A threonine at the tip of a helix, just before an acidic loop, is the landmark of this site on a bacterial gene transfer agent family protein. It offers a binder a hydroxyl, a methyl group and an exposed backbone, next to a surface rich in alanine and other nonpolar residues.

The target sequence is: MANPLKGEIPLTLGSETYKCRLSIDALVRIEDELDKGILELATAIAEAKVRIRTLIVVLRHALRGGGNDFDDKKVGSIIQDVGIVIASTEVAKLLAATLTDNDSEEEVDKKKVVA

The starting design, a 94-residue minibinder, is: MTFEELKKEIEEMLEKNPELREIFEELLEENGLSLDNEILLSFLAIFLVFLEEYRRKLKKGELTPRHKEFFAKIFKIAEKSIKEYVEEERKKKN

Predicted complex (target, then binder):
């Protein structure tokens, strides 16, 4: 069961509900792996232009943070089963809940300046 | 979660935001669209997810000016995407 005192967020993907958590370390790894800032990722989701690889990377780190050690193949199969619309919505829930709890997310301001 | 379950979740979120509900319902009716449109539902779902979190944190006093700027950018992007998609769908019906 997800514990909000630990920063855990319940995410329902198909018939299963998973504990998820995005620590600041996980966010840094996501940004490094995707070579994109968090606002850029949220923007892609809001524009319905998010790549499946992006969903896989975000979900893999979030699921690991909640105790689920899934590889990309497993995460990809979950996304395939629920569809990109459902998966994108759940990732948006993660981003919305997590990013505003971390004061070190100055990346949003940097992307605004560069643009 | 199924498409119909997502649709119900969106409708519940709109009940929590009656001013937005009225705006979206009018937009949909004027353009002959409904929440049965999966792409439109996706745009609405994303917008409402960020809005619900914004409102929740605003009630708790947990939003810094940087948080508010972040949410404002996302809301503008989502609104633009919804309006553009609705206009594209309206043109297809003509």
């Amino acid at each position: 069961m997800a514990n909000p005192l630990k920063g855990e967020i319940p995410l329902t993907l198909g018939s299963e509900t998973y504990k998820c958590r995005l620590s600041i370390d996980a966010l840094v790894r996501i940004e490094d792996e995707l070579d994109k800032g968090i606002l850029e990722l949220a923007t892609a989701i809001a524009e319905a232009k998010v790549r499946i690889r992006t969903l896989i990377v975000v979900l893999r780190h979030a699921l690991r943070g909640g105790g689920n050690d899934f590889d990309d193949k497993k995460v990809g199969s979950i996304i395939q089963d629920v569809g990109i619309v459902i998966a994108s919505t759940e990732v948006a829930k993660l981003l919305a809940a997590t990013l505003t709890d971390n004061d070190s997310e100055e990346e949003v301001d940097k992307k605004k300046v560069v643009a | 979660m199924t498409f119909e379950e997502l649709k119900k979740e969106i409708e519940e979120m709109l009940e929590k935001n009656p001013e937005l509900r009225e705006i979206f319902e009018e937009l949909l009716e004027e353009n002959g669209l409904s929440l049965d449109n999966e792409i439109l539902l996706s745009f609405l779902a994303i917008f409402l997810v960020f809005l619900e979190e914004y409102r929740r944190k605003l009630k708790k006093g947990e939003l810094t000016p940087r948080h508010k700027e972040f949410f404002a950018k996302i809301f503008k992007i989502a609104e633009k995407s919804i309006k553009e998609y609705v206009e594209e769908e309206r043109k297809k019906k003509n």

All structures and all changes in binding described here come from computation, not experiment.

That threonine is the target's Thr100, and the binder meets it with Lys57, His67 and Phe71. The binder's third helix lies along target residues Val85 to Thr100, while its fourth covers target Leu39 to Glu47. Every swap is made in the binder, and each variant is compared with the reference, meaning the best design up to that point.

The first variant combines p.Glu53Thr with p.Ile74Thr, and predicted affinity falls sharply. In the reference, Glu53 rests on target Ala96 and Ala97, and Ile74 on target Leu39 and Ala42. The variant finds no reliable pose, so its contacts are unknown. Threonine is shorter than either residue and may leave both patches poorly covered.

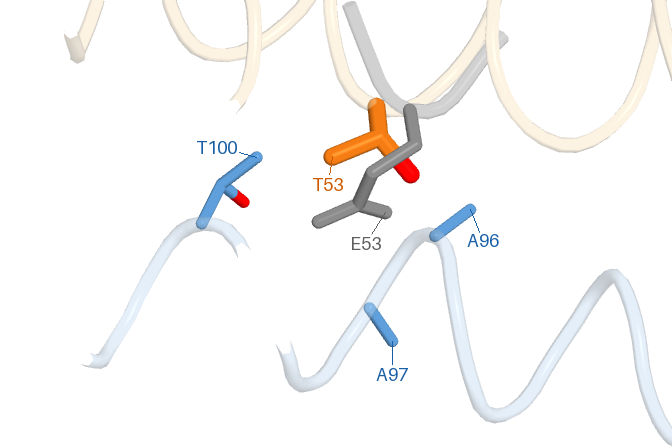
The p.Glu53Thr swap laid onto the reference pose near target Ala96, Ala97 and Thr100, with the old side chain gray, the new one orange and target residues blue. Each close-up shows one of several predicted models, with close polar atoms joined by dashes; the text counts only contacts that most of the models share.

With p.Ser42Ile and p.His67Gln, the design is predicted to bind worse. Ile42 lies against target Val85, as the serine did. His67 had packed on target Thr100 and hydrogen-bonded to its backbone, whereas Gln67 only grazes Thr100 and Asp103. The lost bond may matter, and a new contact between binder Phe50 and target Ala92 does not rescue the variant.

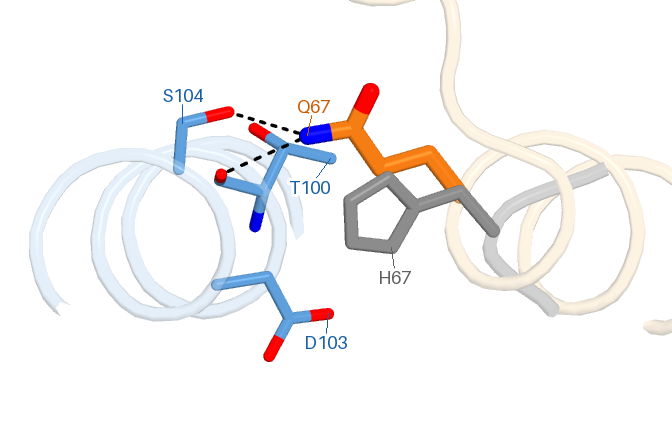
The p.His67Gln swap beside target Thr100, Asp103 and Ser104.

The pairing of p.Glu9Leu and p.Ile77Met is predicted to be very harmful. Leucine cannot reproduce the salt bridge from Glu9 to target Lys93, and flexible methionine replaces a branched side chain seated on target Thr43 and Glu47. Either could explain why the model cannot place the binder with confidence.

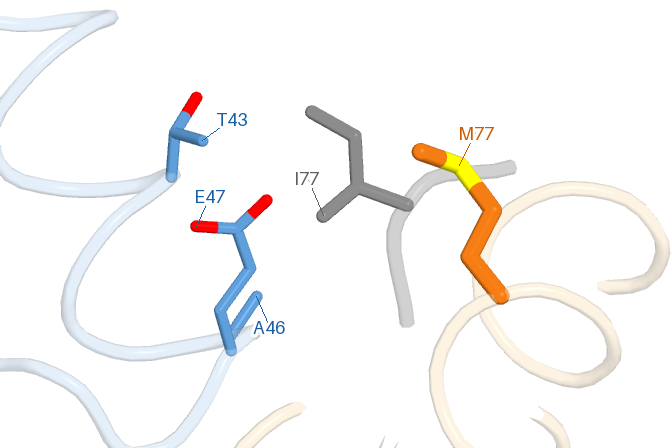
The p.Ile77Met swap laid onto the reference pose near target Thr43, Ala46 and Glu47.

A variant carrying p.Glu38Leu and p.Phe50Tyr is far inferior by the score. Glu38 ordinarily touches target Val85, and Phe50 sits on target Ala96. No dependable complex emerges, but a tyrosine hydroxyl could be costly to bury on a surface with so little to hydrogen-bond to.

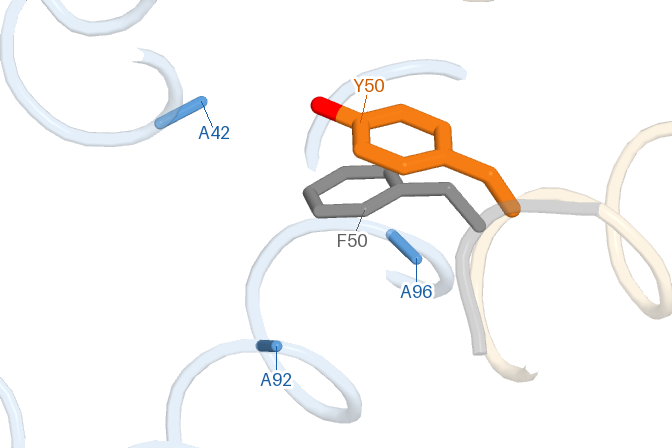
The p.Phe50Tyr swap laid onto the reference pose near target Ala42, Ala92 and Ala96.

When p.Phe43Ile accompanies p.Glu53Phe, predicted affinity drops steeply. The ring that covers target Glu47 and Ala48 is removed, and another is introduced where glutamate lay over target Ala96 and Ala97. The pose is uncertain, so lost coverage and added bulk are both only possible causes.

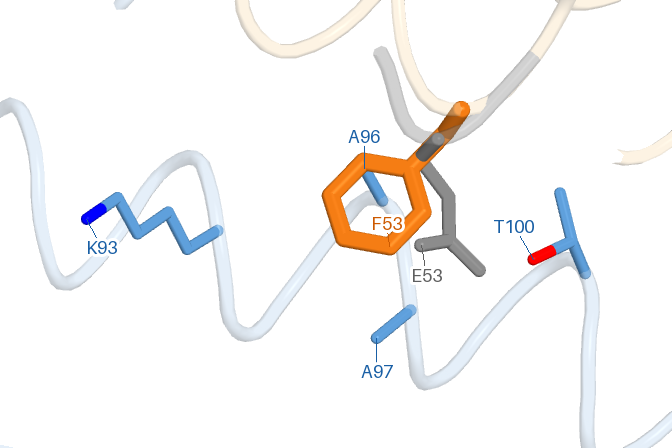
The p.Glu53Phe swap with target Lys93, Ala96, Ala97 and Thr100.

Together, p.Leu6Asn and p.Arg66Trp are predicted to be harmful. In the reference, Leu6 makes a nonpolar contact with target Ile86, and Arg66 forms a salt bridge with target Glu106. Asparagine is polar and tryptophan uncharged, so neither seems suited to the old partner, although the new placement is too doubtful to confirm this.

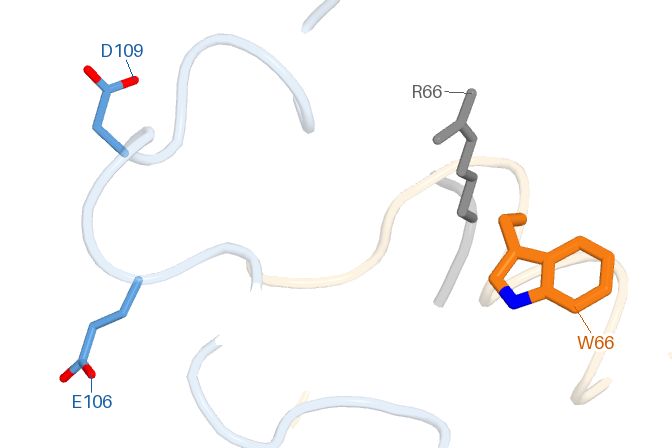
The p.Arg66Trp swap near target Glu106 and Asp109.

The combination of p.Arg66His and p.Ile74Ala is predicted to bind much worse, and it yields no trustworthy pose. Histidine is shorter than arginine and mostly neutral, a poor substitute opposite target Glu106. Alanine keeps little of the bulk that Ile74 lays on target Leu39 and Ala42, which may leave a gap.

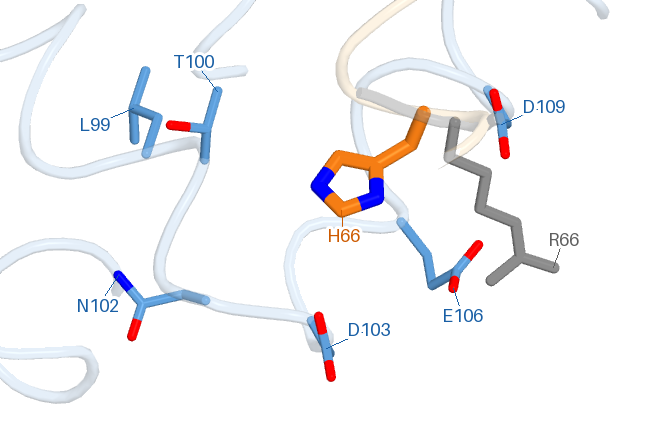
The p.Arg66His swap laid onto the reference pose near target Leu99, Thr100, Asn102, Asp103, Glu106 and Asp109.

For p.Phe71Val with p.Lys73Glu, the predicted loss of affinity is large. Phe71 leans on target Thr100, and valine probably cannot reach as far. Lys73 merely brushes target Leu39, so its contacts say little about the charge reversal. Again the binder has no settled position.

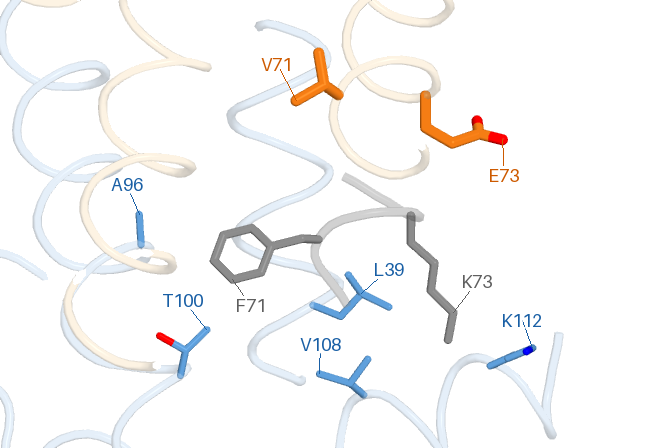
The p.Phe71Val and p.Lys73Glu swaps laid onto the reference pose near target Leu39, Ala96, Thr100, Val108 and Lys112.

Joining p.Ser42Gln to p.His67Gln makes predicted affinity rise, and both swaps enter the reference. Gln42 keeps the contact with target Val85. Gln67 trades the histidine's bond to target Thr100 for one to the backbone of Leu99, and packs against Asp103. Binder Phe50 again reaches target Ala92.

This variant differs from the earlier Ile42 variant only at position 42, so glutamine is favored over isoleucine there. A long side chain with a polar tip may fit better than a branched, nonpolar one. Whether Gln67 helps by itself remains open.

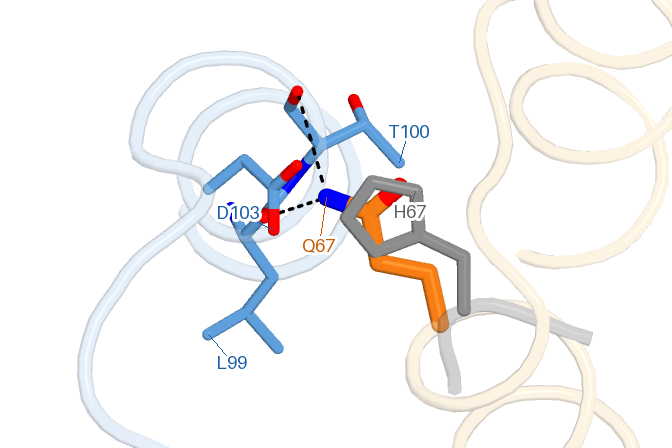
The p.His67Gln swap with target Leu99, Thr100 and Asp103.

Adding p.Thr2Tyr and p.Glu53Tyr gives a design that is far inferior by the score. Where Thr2 hardly met target Ile86, Tyr2 packs on Gly14, Val82 and Ile86 and bonds to the Gly14 backbone. Binder Met1, however, loses its own hold on target Gly14 and Ile86. Tyr53 still covers target Ala96 and Ala97 but lacks the hydrogen bond to Thr100 that Glu53 makes in this reference. The added packing apparently does not repay these losses.

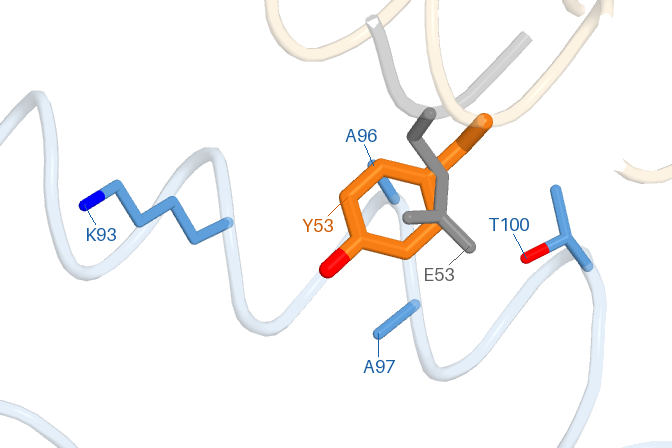
The p.Glu53Tyr swap with target Lys93, Ala96, Ala97 and Thr100.

The neighboring swaps p.Ala45Ser and p.Ile46Thr are predicted to be helpful, and both are carried forward. Ala45 scarcely reached target Thr89, whereas Ser45 packs against it and forms a hydrogen bond. Ile46 lay on target Ile45, Ala46 and Thr89; the smaller Thr46 keeps Ile45 and meets Ser88 and Ala92.

Nearby, binder Leu41 gains target Val85, while binder Gln42 reaches target Ala48 and bonds to Ser88, although a few contacts elsewhere lapse. Small hydroxyl-bearing side chains plausibly suit a patch with its own serine and threonine, but the credit belongs to the pair.

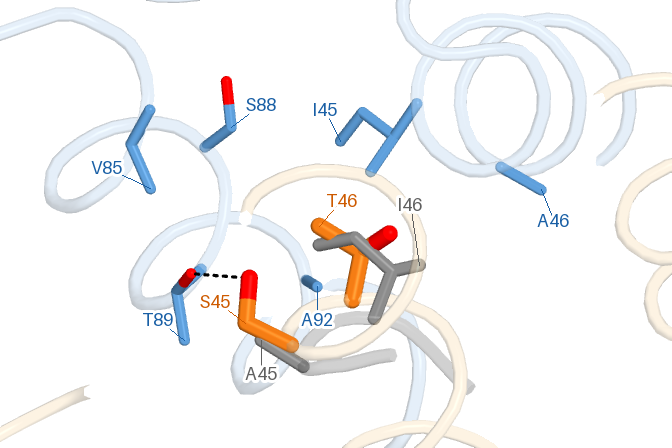
The p.Ile46Thr and p.Ala45Ser swaps among target Ile45, Ala46, Val85, Ser88, Thr89 and Ala92.

With p.Gln42Phe and p.Glu53Leu, predicted affinity plunges. The reference side chains each combine packing with a hydrogen bond, Gln42 to target Ser88 and Glu53 to target Thr100. Neither replacement can make such a bond, which may be why no convincing pose is found.

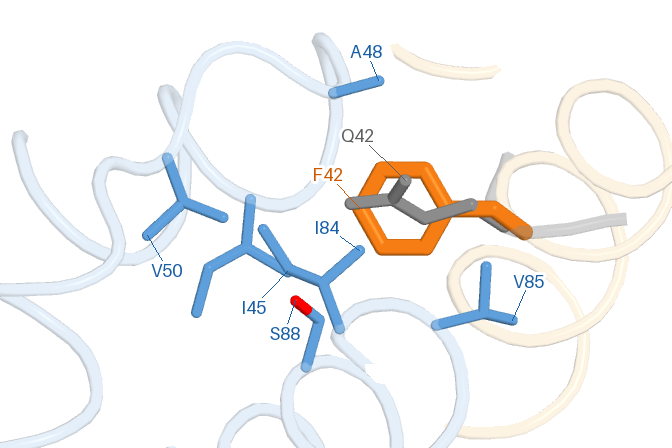
The p.Gln42Phe swap with target Ile45, Ala48, Val50, Ile84, Val85 and Ser88.

A design bearing p.Leu6Pro and p.Leu63Ala is predicted to bind far worse. Pro6 packs on target Val85 and Ile86, which Leu6 only skims in this reference, but proline may distort the first helix. Ala63 gives up the leucine's contact with target Thr100. Binder Phe50, Phe71 and Ile74 also lose target Leu95, Leu99 and Leu39, respectively, suggesting a wider loosening.

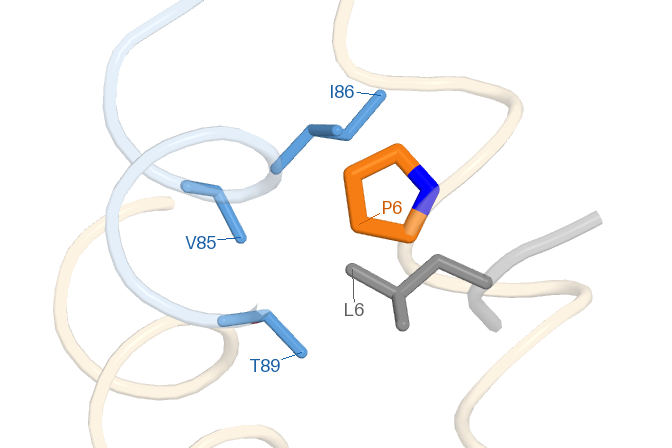
The p.Leu6Pro swap beside target Val85, Ile86 and Thr89.

The swaps p.Gln42Leu and p.Phe71Glu are together predicted to be severely harmful, leaving the pose unresolved. Leucine lacks the amide that bonds to target Ser88. Glutamate puts a charge where a ring covered target Leu99 and Thr100, and burying it there would probably be expensive.

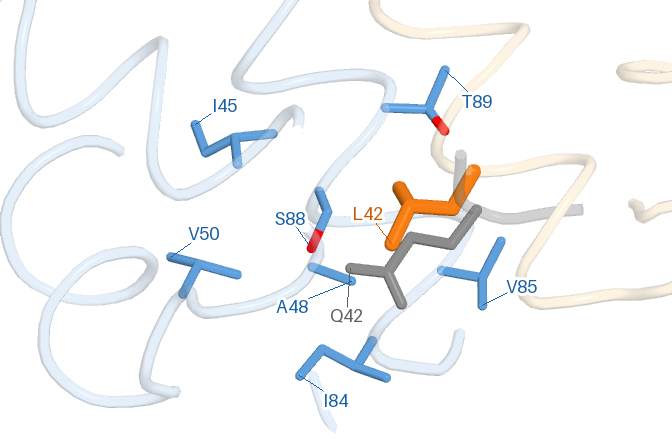
The p.Gln42Leu swap with target Ile45, Ala48, Val50, Ile84, Val85, Ser88 and Thr89.

Combining p.Ile39Gln with p.Phe47Asn proves far superior by the score, and the variant becomes the reference. Neither original side chain has a steady target contact. Gln39 just brushes target Ala48, while Asn47 packs on target Ala46 and hydrogen-bonds to its backbone. Binder Met1 gains target Thr89 and Glu90, and binder Leu6 gains Thr89.

A short amide is well suited to satisfying an exposed backbone group, and shedding two nonpolar residues that do little at the interface may also help. Still, Gln42 loses its bond to target Ser88, and Phe50 and Ile74 lose target Leu95 and Leu39, so the contacts explain the size of the gain only in part.

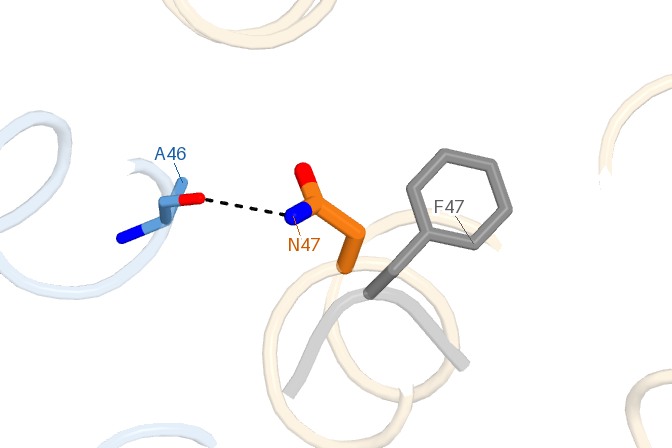
The p.Phe47Asn swap next to target Ala46.

Introducing p.Phe43Ile and p.Ile77Leu makes predicted affinity fall a long way. Ile43 keeps target Ala48 but misses Glu47, which the ring had covered. Leu77 touches target Thr43 and Glu47 just as isoleucine did. Binder Met1 also lets go of target Thr12, Thr89 and Glu90. These losses seem to outweigh the gains, among them a salt bridge from binder Arg66 to target Asp109.

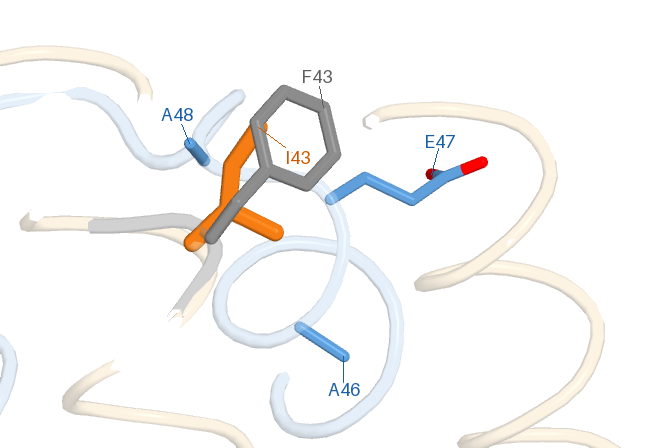
The p.Phe43Ile swap with target Ala46, Glu47 and Ala48.

The variant with p.Glu53Ala and p.Val86Ile is predicted to bind much worse. Ala53 makes only glancing contact with target Ala96 and Thr100, forfeiting the hydrogen bond, and the salt bridge from binder Glu9 to target Lys93 disappears as well. Binder position 86 has no steady target contact before or after. Suspicion therefore falls on position 53, though an effect of Ile86 within the binder cannot be excluded.

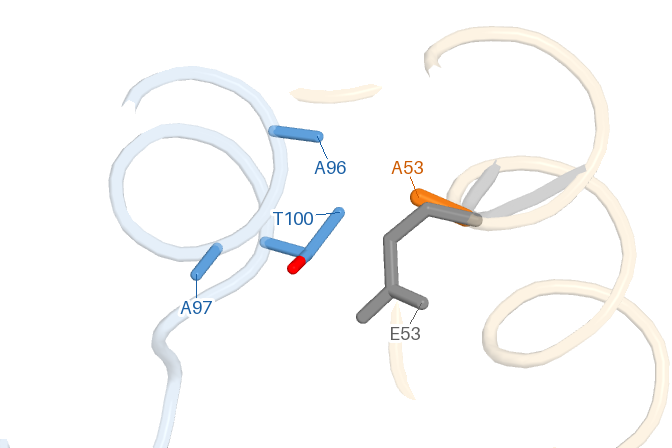
The p.Glu53Ala swap with target Ala96, Ala97 and Thr100.

Pairing p.Phe43Ile with p.Phe70Met is predicted to be strongly harmful. Ile43 again misses target Glu47. Phe70 spans target Ile38, Leu39 and Leu99, whereas Met70 keeps only the two leucines, and binder Met1 again loses its contacts. Broad rings seem to cover these patches better than the narrower replacements.

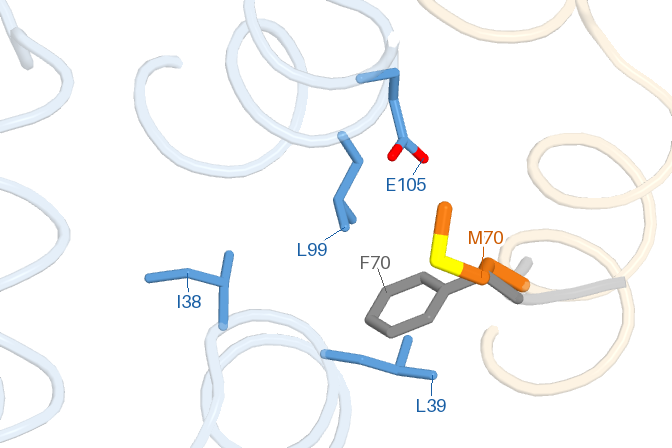
The p.Phe70Met swap with target Ile38, Leu39, Leu99 and Glu105.

The best design overall carries p.Ile39Gln, p.Ser42Gln, p.Ala45Ser, p.Ile46Thr, p.Phe47Asn and p.His67Gln. It is predicted to bind far better than the starting design, with a confidently modelled interface.

Its sequence is: MTFEELKKEIEEMLEKNPELREIFEELLEENGLSLDNEQLLQFLSTNLVFLEEYRRKLKKGELTPRQKEFFAKIFKIAEKSIKEYVEEERKKKN

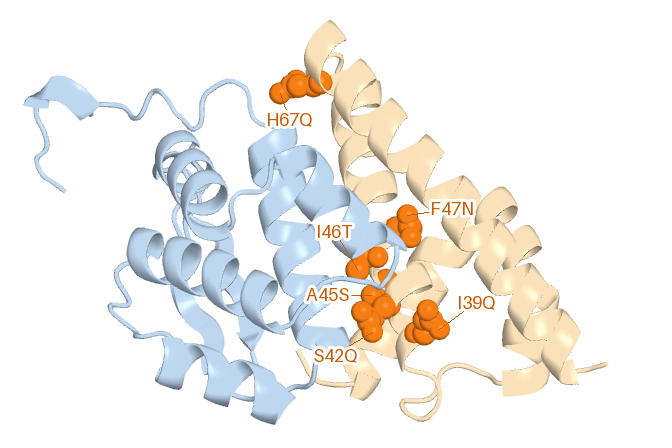
The whole final complex, with the target pale blue, the binder pale orange and the side chains that differ from the start as orange spheres.

The predictions favor a nonpolar center bordered by well-placed hydrogen bonds, with the caution that swaps always come in pairs. In the center, binder Phe50 covers target Ala42, Ile45, Ala46, Ala92 and Ala96. Phe70 and Phe71 cover target Leu99 and its surroundings, Phe43 lies over target Glu47 and Ala48, and Ile74 and Ile77 flank target Thr43. Variants that shrink or otherwise alter these side chains all fare much worse in the model.

Along the third helix, the favored residues are polar: glutamine at 39 and 42, serine at 45 facing target Thr89, and threonine at 46 and asparagine at 47 bonding to the backbone of target Ile45 and Ala46. Around target Thr100, the favored arrangement has Glu53 and Lys57 as hydrogen-bond partners, Leu63 as packing, and Gln67 bonding to target Leu99 and Asn102. Glu9 supplies the countercharge for target Lys93.

The predictions argue against nonpolar side chains at binder position 42, a charge at 71, proline at 6, and giving up the ring at 43 or the glutamate at 53. On this target they reward keeping the existing aromatic packing while placing polar groups where a hydroxyl or backbone partner is within reach.